# Mutating a minibinder against a Bacillaceae group-specific protein

The target was a group-specific protein from Bacillaceae.

Target sequence: MIGLKTVSTGVLRKEPVTISAVVNLVNTGLSCEQVVIEVWNWSSYSNPVQLPVLIGNNQPVDFPYSLPAGNLAVMYTNLSGVLFYEVRVTYAEDTNIVVNSFGRSNALAAQEGNTVLNNQFVQIESDCS

Starting binder: DLADRRVRELLRQIRALAEEVEREGRLSEEQEKRAKRLVKKVRKILSQNPGVSKELVREFLELVRRIQRGRGQ

Predicted structure:
Amino acid sequence: MIGLKTVSTGVLRKEPVTISAVVNLVNTGLSCEQVVIEVWNWSSYSNPVQLPVLIGNNQPVDFPYSLPAGNLAVMYTNLSGVLFYEVRVTYAEDTNIVVNSFGRSNALAAQEGNTVLNNQFVQIESDCS
Amino acid sequence: DLADRRVRELLRQIRALAEEVEREGRLSEEQEKRAKRLVKKVRKILSQNPGVSKELVREFLELVRRIQRGRGQ
């Protein structure tokens, strides 16, 4: 197994109360794995723009991110002014990375309409254009 | 440092393999076995050495993408 796998939420309409996209990554495997997260603003329909991804206390993530075995990483993106967005996650095909994404409100509540669980992500080709 | 040098050496071999695959337009069974061995070695080093240069890790991931484009179809 030598390839990379890219999974996507598809393009989601941001619910009005959602202020950020949250991505929870768990490495259930036995070794540290390299992970890339992209959050894309599709509000223009034709010219998606990549948004910053943060970890911890507003720290920009330097990708690829090294996710230790058995660890959770929680990353997030501010969706202020965004109508449509997409989360893409890339990691090695033979790993056991579990990815959930949800929208979060000002009250830190997960928003069901912006929630995509691991088995709902679709695999895409990361270099299809 | 030593981990960075080991990774660079392996990436040279992976790059040569990626160039072979691109010239031929496909990934043969022999090339896939070679790629798997090399990729496993790099991933092991990266797992054991979190301080390896991000530039090397980015190059590694890009080379893997280049090789996997040669998979069947």

All structures here were computed, and every verdict on binding is a prediction from a modeled interface, not a measurement.

## Design 1: L27F+V39S+R69K

L27F+V39S+R69K was predicted to bind far more weakly than the starting binder, which remained the incumbent. V39, in helix 2, had rested against target I2, and the small, polar serine lost that contact. K69, in helix 3, kept the salt bridge to target D127 but not arginine's packing. Loop residue 27 lost a marginal contact with target I2.

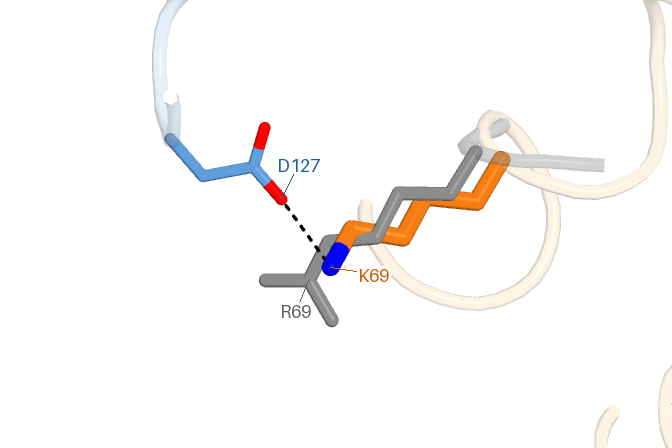
R69K near target D127, with the old side chain in gray, the new one in orange and target residues in blue. These views use one predicted model apiece and draw its polar contacts as dashes; the discussion ignores those that don't recur across predictions.

## Design 2: K36L+S47I

K36L+S47I was a much poorer predicted binder. In helix 2, K36 had leaned on target I2, while S47 had hydrogen-bonded to the backbone of target C32, which isoleucine's side chain cannot do. The complex could not be modeled reliably, so the new contacts were unknown.

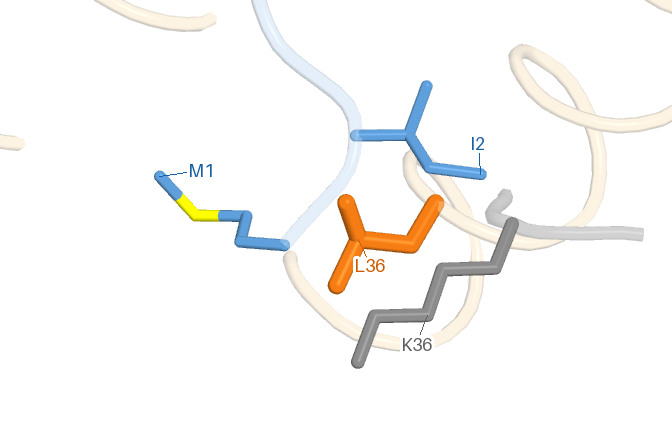
K36L beside target M1 and I2.

## Design 3: E32Q+S47H

E32Q+S47H scored far below the incumbent in predicted binding. Binder Q32, in helix 2, reached target M1, and H47 kept the bond to target C32 while adding contact with target S31. Binder V64 lost target L4, but the contacts offered little explanation for so large a drop.

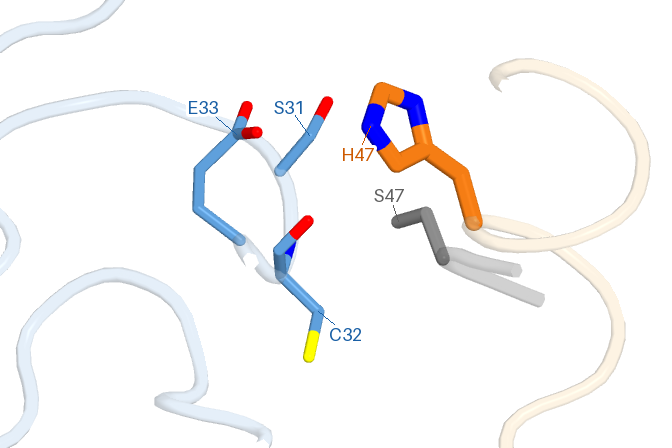
S47H with target S31, C32 and E33.

## Design 4: E32G+V39I+R69L

E32G+V39I+R69L was expected to reduce affinity sharply. I39 still met target I2, but the uncharged L69 could only lie against target D127, without a salt bridge. G32 lost a faint contact and may have loosened the helix. Elsewhere, binder R71 lost its salt bridge to target E93, and binder V64 parted from target L4.

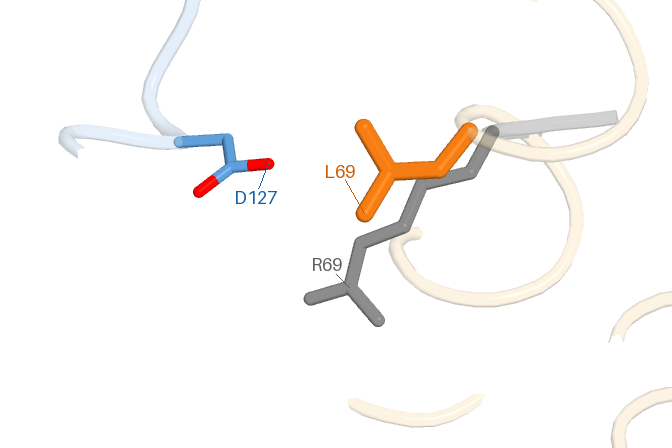
R69L next to target D127.

## Design 5: K36D+R65K

K36D+R65K left predicted binding about the same, and the incumbent stayed. D36 exchanged lysine's packing against target I2 for a hydrogen bond to its backbone, and touched target M1. Binder E32 and I67 also engaged that methionine, while K65, in helix 3, retained target L4. The extra contacts brought no clear benefit.

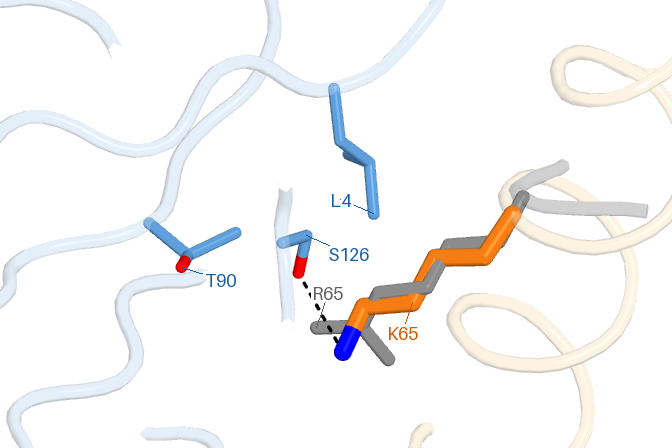
R65K among target L4, T90 and S126.

## Design 6: E32K+V57L+R58N

E32K+V57L+R58N was predicted to impair binding severely, and no dependable binding arrangement emerged. In helix 3, V57 had nestled against target Q34 and P64. R58 had paired with target D62, bonded to the target's F63 backbone and lain against its P64. The short, neutral asparagine probably could not cover all three roles, though the other mutations may have contributed.

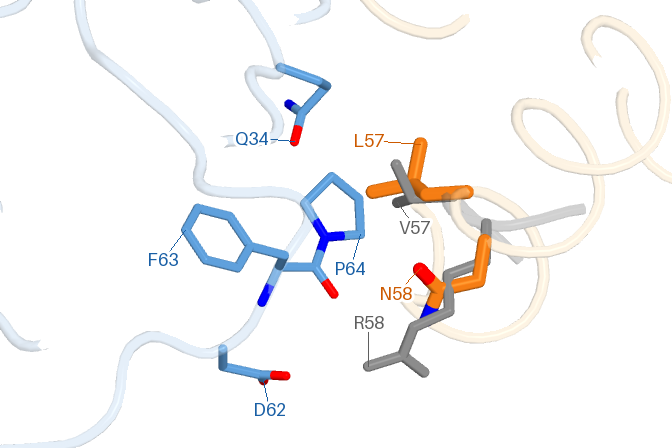
V57L and R58N near target Q34, D62, F63 and P64.

## Design 7: L61M+E62R

L61M+E62R was predicted to bind more tightly and became the incumbent. In helix 3, M61 kept leucine's contacts with target L4 and P64 and added target V36, suggesting that the longer, flexible chain filled this hydrophobic patch better. Binder residue 62 made no lasting contact before or after, though its charge reversal could have mattered. The gain came despite losing binder K54's backbone bond to target D62 and binder R69's salt bridge to target D127.

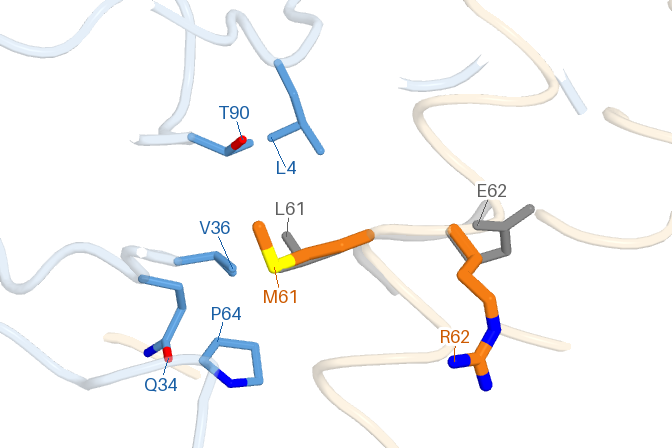
L61M and E62R with target L4, Q34, V36, P64 and T90.

## Design 8: A35L+R58E

A35L+R58E scored far below the new incumbent in the predictions, with its placement on the target uncertain. E58 put a negative charge where arginine had paired with target D62, making repulsion likely. In helix 2, leucine added bulk where A35 had just grazed target M1.

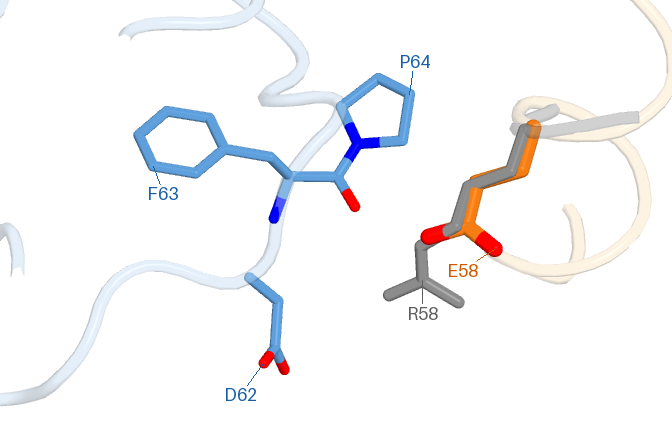
R58E beside target D62, F63 and P64.

## Design 9: R43V+S47Y

R43V+S47Y was expected to reduce affinity greatly and yielded no trustworthy complex. R43, in helix 2, had formed salt bridges with both target E33 and D94, which valine cannot make. Tyrosine may also have been too bulky for serine's place by the backbone of target C32.

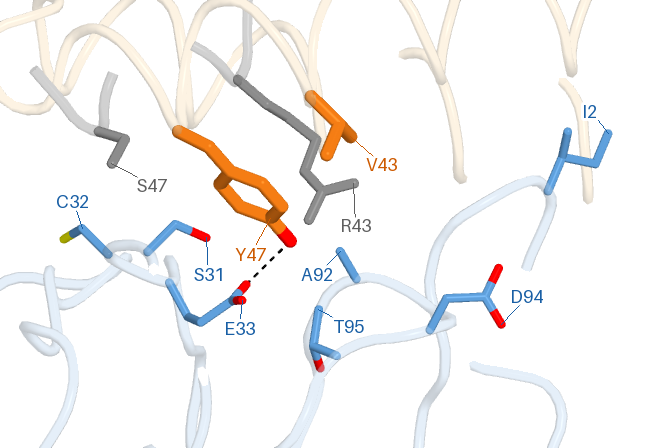
R43V and S47Y near target C32, E33, D94 and their neighbors.

## Design 10: L27Y+K54I

L27Y+K54I was a far poorer predicted binder, again without a reliable modeled position. L27 had touched target M1. K54, in helix 3, had lain along target D62 and hydrogen-bonded to the backbone of target P64. Isoleucine has no side-chain donor for such a bond.

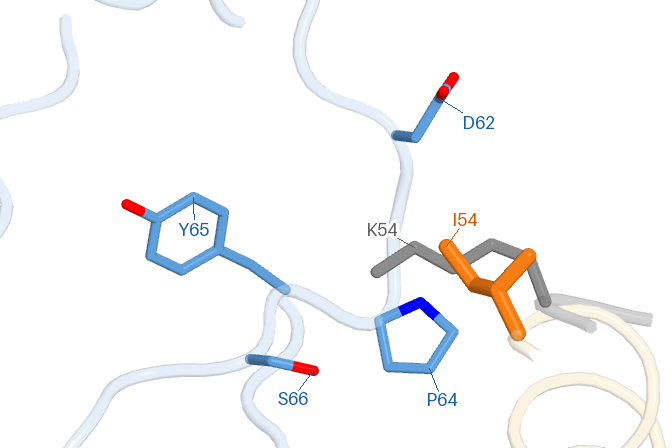
K54I with target D62, P64, Y65 and S66.

## Design 11: K36D+Q48E+R65K

K36D+Q48E+R65K was predicted to improve binding, and all three mutations were carried forward. Where K36 had only brushed target M1, D36 settled against it and bonded to the backbone of target I2. K65 gave up a hydrogen bond to target T90 but kept target L4 and reached target C128. Residue 48, in helix 2, stayed clear of the target. K36D+R65K had been neutral in design 5, so the difference could reflect Q48E, the L61M+E62R background or both.

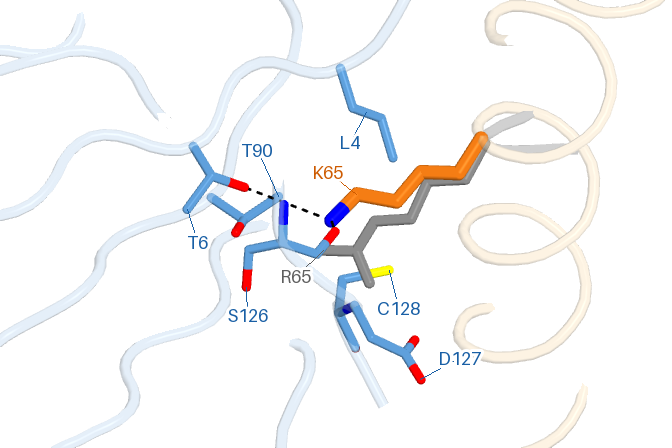
R65K among target L4, T6, T90 and S126 to C128.

## Design 12: A35T+I67P+R71Y

A35T+I67P+R71Y was predicted to bind much more weakly, and its new contacts could not be established. All three original residues had engaged target M1, with loop residue R71 bonding to its backbone and also pairing with target E93. Tyrosine removed that charge, and proline probably distorted helix 3.

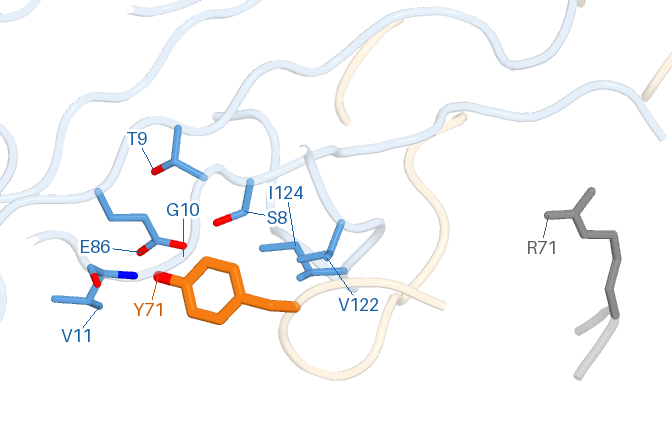
R71Y, with the variant laid onto the earlier design's pose, and target S8 to V11, E86, V122 and I124.

## Design 13: K54F+K65R

For K54F+K65R, predicted binding fell far below the incumbent's. F54 still touched target D62 but lost both packing and hydrogen bonding to target P64. R65 kept target L4 and traded target C128 for S126. Binder R58's salt bridge, D36's backbone bond and L27's contact with target M1 also vanished, suggesting a wider shift in fit.

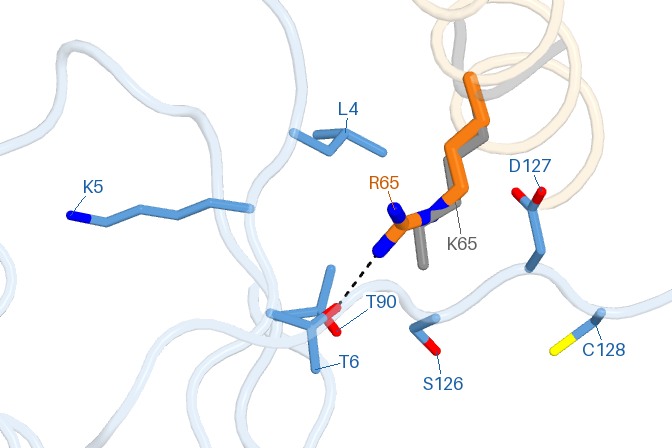
K65R with target L4 to T6, T90 and S126 to C128.

## Design 14: K65R+Q68M

K65R+Q68M was predicted to impair binding greatly. In helix 3, M68 lay against target G3 and L4 but lost glutamine's hydrogen bond to the latter's backbone and its contact with target M1. R65 again lost target C128. Binder V39 gained target I2, while binder A35 left target M1. Losing the hydrogen bond may have been costly, but neither mutation was tested alone.

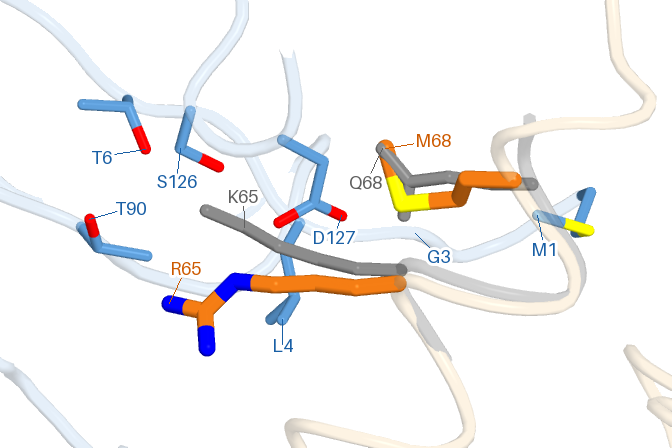
K65R and Q68M near target M1, G3, L4 and surrounding residues.

## Design 15: K40R+G70Y

K40R+G70Y was a better predicted binder and took over as the incumbent. Residue 40, in helix 2, only skimmed target I2 either way, and residue 70 made no persistent contact. Binder L27 and Q68 even lost target M1, so the contacts did not explain the gain. Replacing glycine might have steadied the end of helix 3.

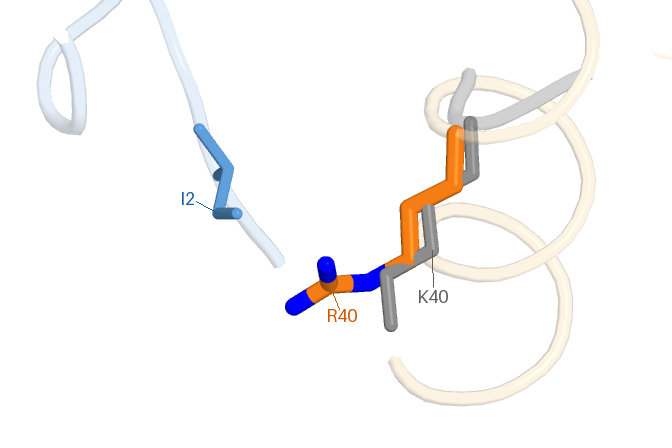
K40R beside target I2.

## Design 16: E32K+D36M+R69H

E32K+D36M+R69H was predicted to bind more weakly. Binder E32 and D36 had hydrogen-bonded to the backbones of target M1 and I2, respectively. Both bonds disappeared, though M36 still rested against the target methionine, which binder A35 no longer met. The shorter, mostly neutral H69 lost the salt bridge and backbone bond that arginine had been making with target D127.

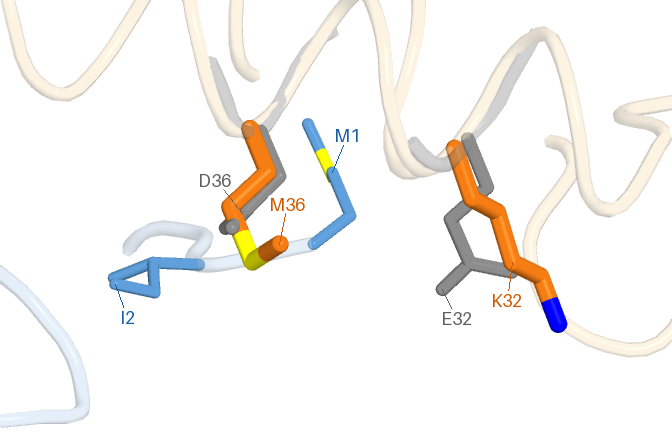
E32K and D36M near target M1 and I2.

## Design 17: A35V+R71G

A35V+R71G was expected to reduce affinity steeply. V35 preserved the contact with target M1, whereas G71 lost all of arginine's interactions: packing and a backbone bond to target M1, and the salt bridge to target E93. That was the likelier cause, and new contacts from binder R40 and Q68 did not compensate.

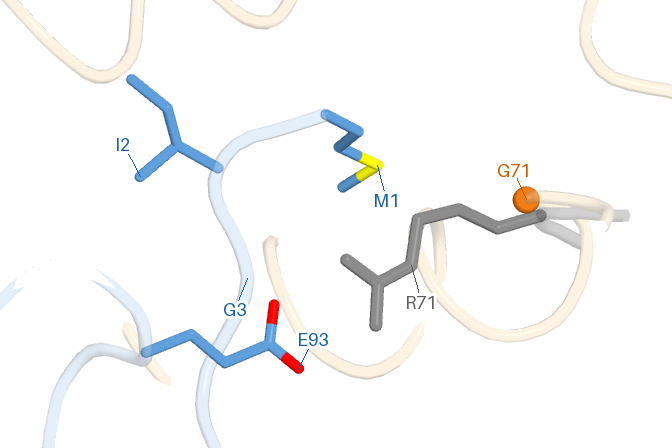
R71G with target M1, I2, G3 and E93.

## Design 18: P50M+K54A

P50M+K54A scored below the incumbent in predicted binding. In the binder's loop, M50 reached target C32, S66 and P68, where proline had merely grazed the serine. A54, however, lost the bond to target P64 and made only glancing contacts nearby, which may have outweighed the added packing.

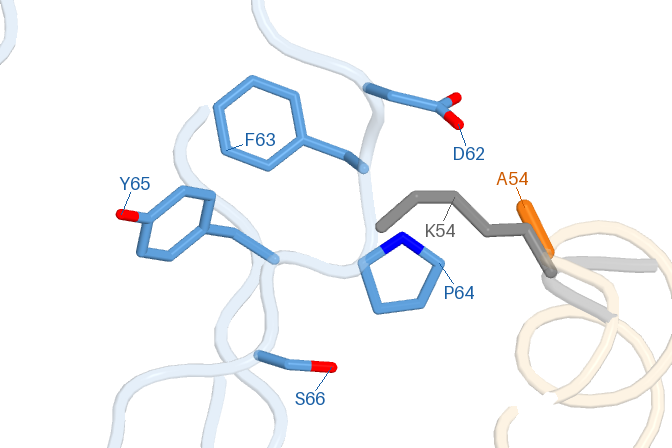
K54A beside target D62 through S66.

## The final binder

Design 15 was the best overall and was predicted to bind far more tightly than the starting binder, with a confidently modeled interface. It carried K36D+K40R+Q48E+L61M+E62R+R65K+G70Y.

Final sequence: DLADRRVRELLRQIRALAEEVEREGRLSEEQEKRADRLVRKVRKILSENPGVSKELVREFMRLVKRIQRYRGQ

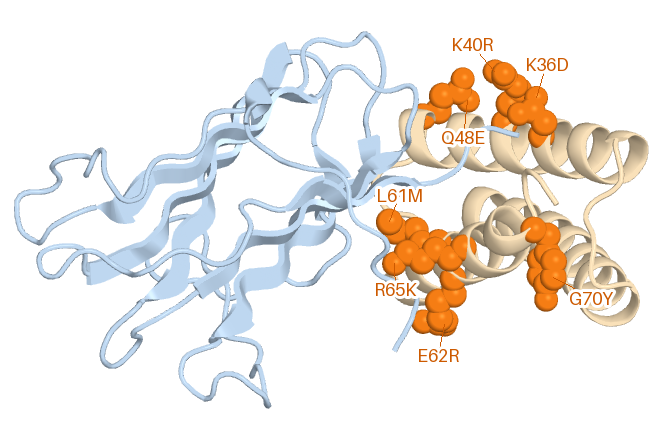
The final complex, with the target in pale blue, the binder in pale orange and side chains that differ from the start as orange spheres.

## What this target wants from a binder

The predictions favored long, positively charged side chains facing the target's acidic residues: binder R43 at target E33 and D94, R58 at D62, R71 at E93 and, less consistently, R69 at D127. They also favored hydrogen bonds to exposed target backbone, from acidic binder E32 and D36 to M1 and I2, and from binder S47, K54 and Q68 to C32, P64 and L4, respectively.

For packing, they favored a flexible hydrophobic residue such as binder M61 against target L4, V36 and P64, flanked by binder V57 and V64. Binder A35 and I67 rested against target M1, and the best designs had lysine at binder position 65, beside target L4.

The predictions argued against removing those positive charges, replacing the backbone-bonding residues with hydrophobic ones, enlarging binder positions 35 or 47, or putting proline in helix 3. Because mutations always came in groups, these preferences are inferences, and added contacts alone did not ensure tighter predicted binding.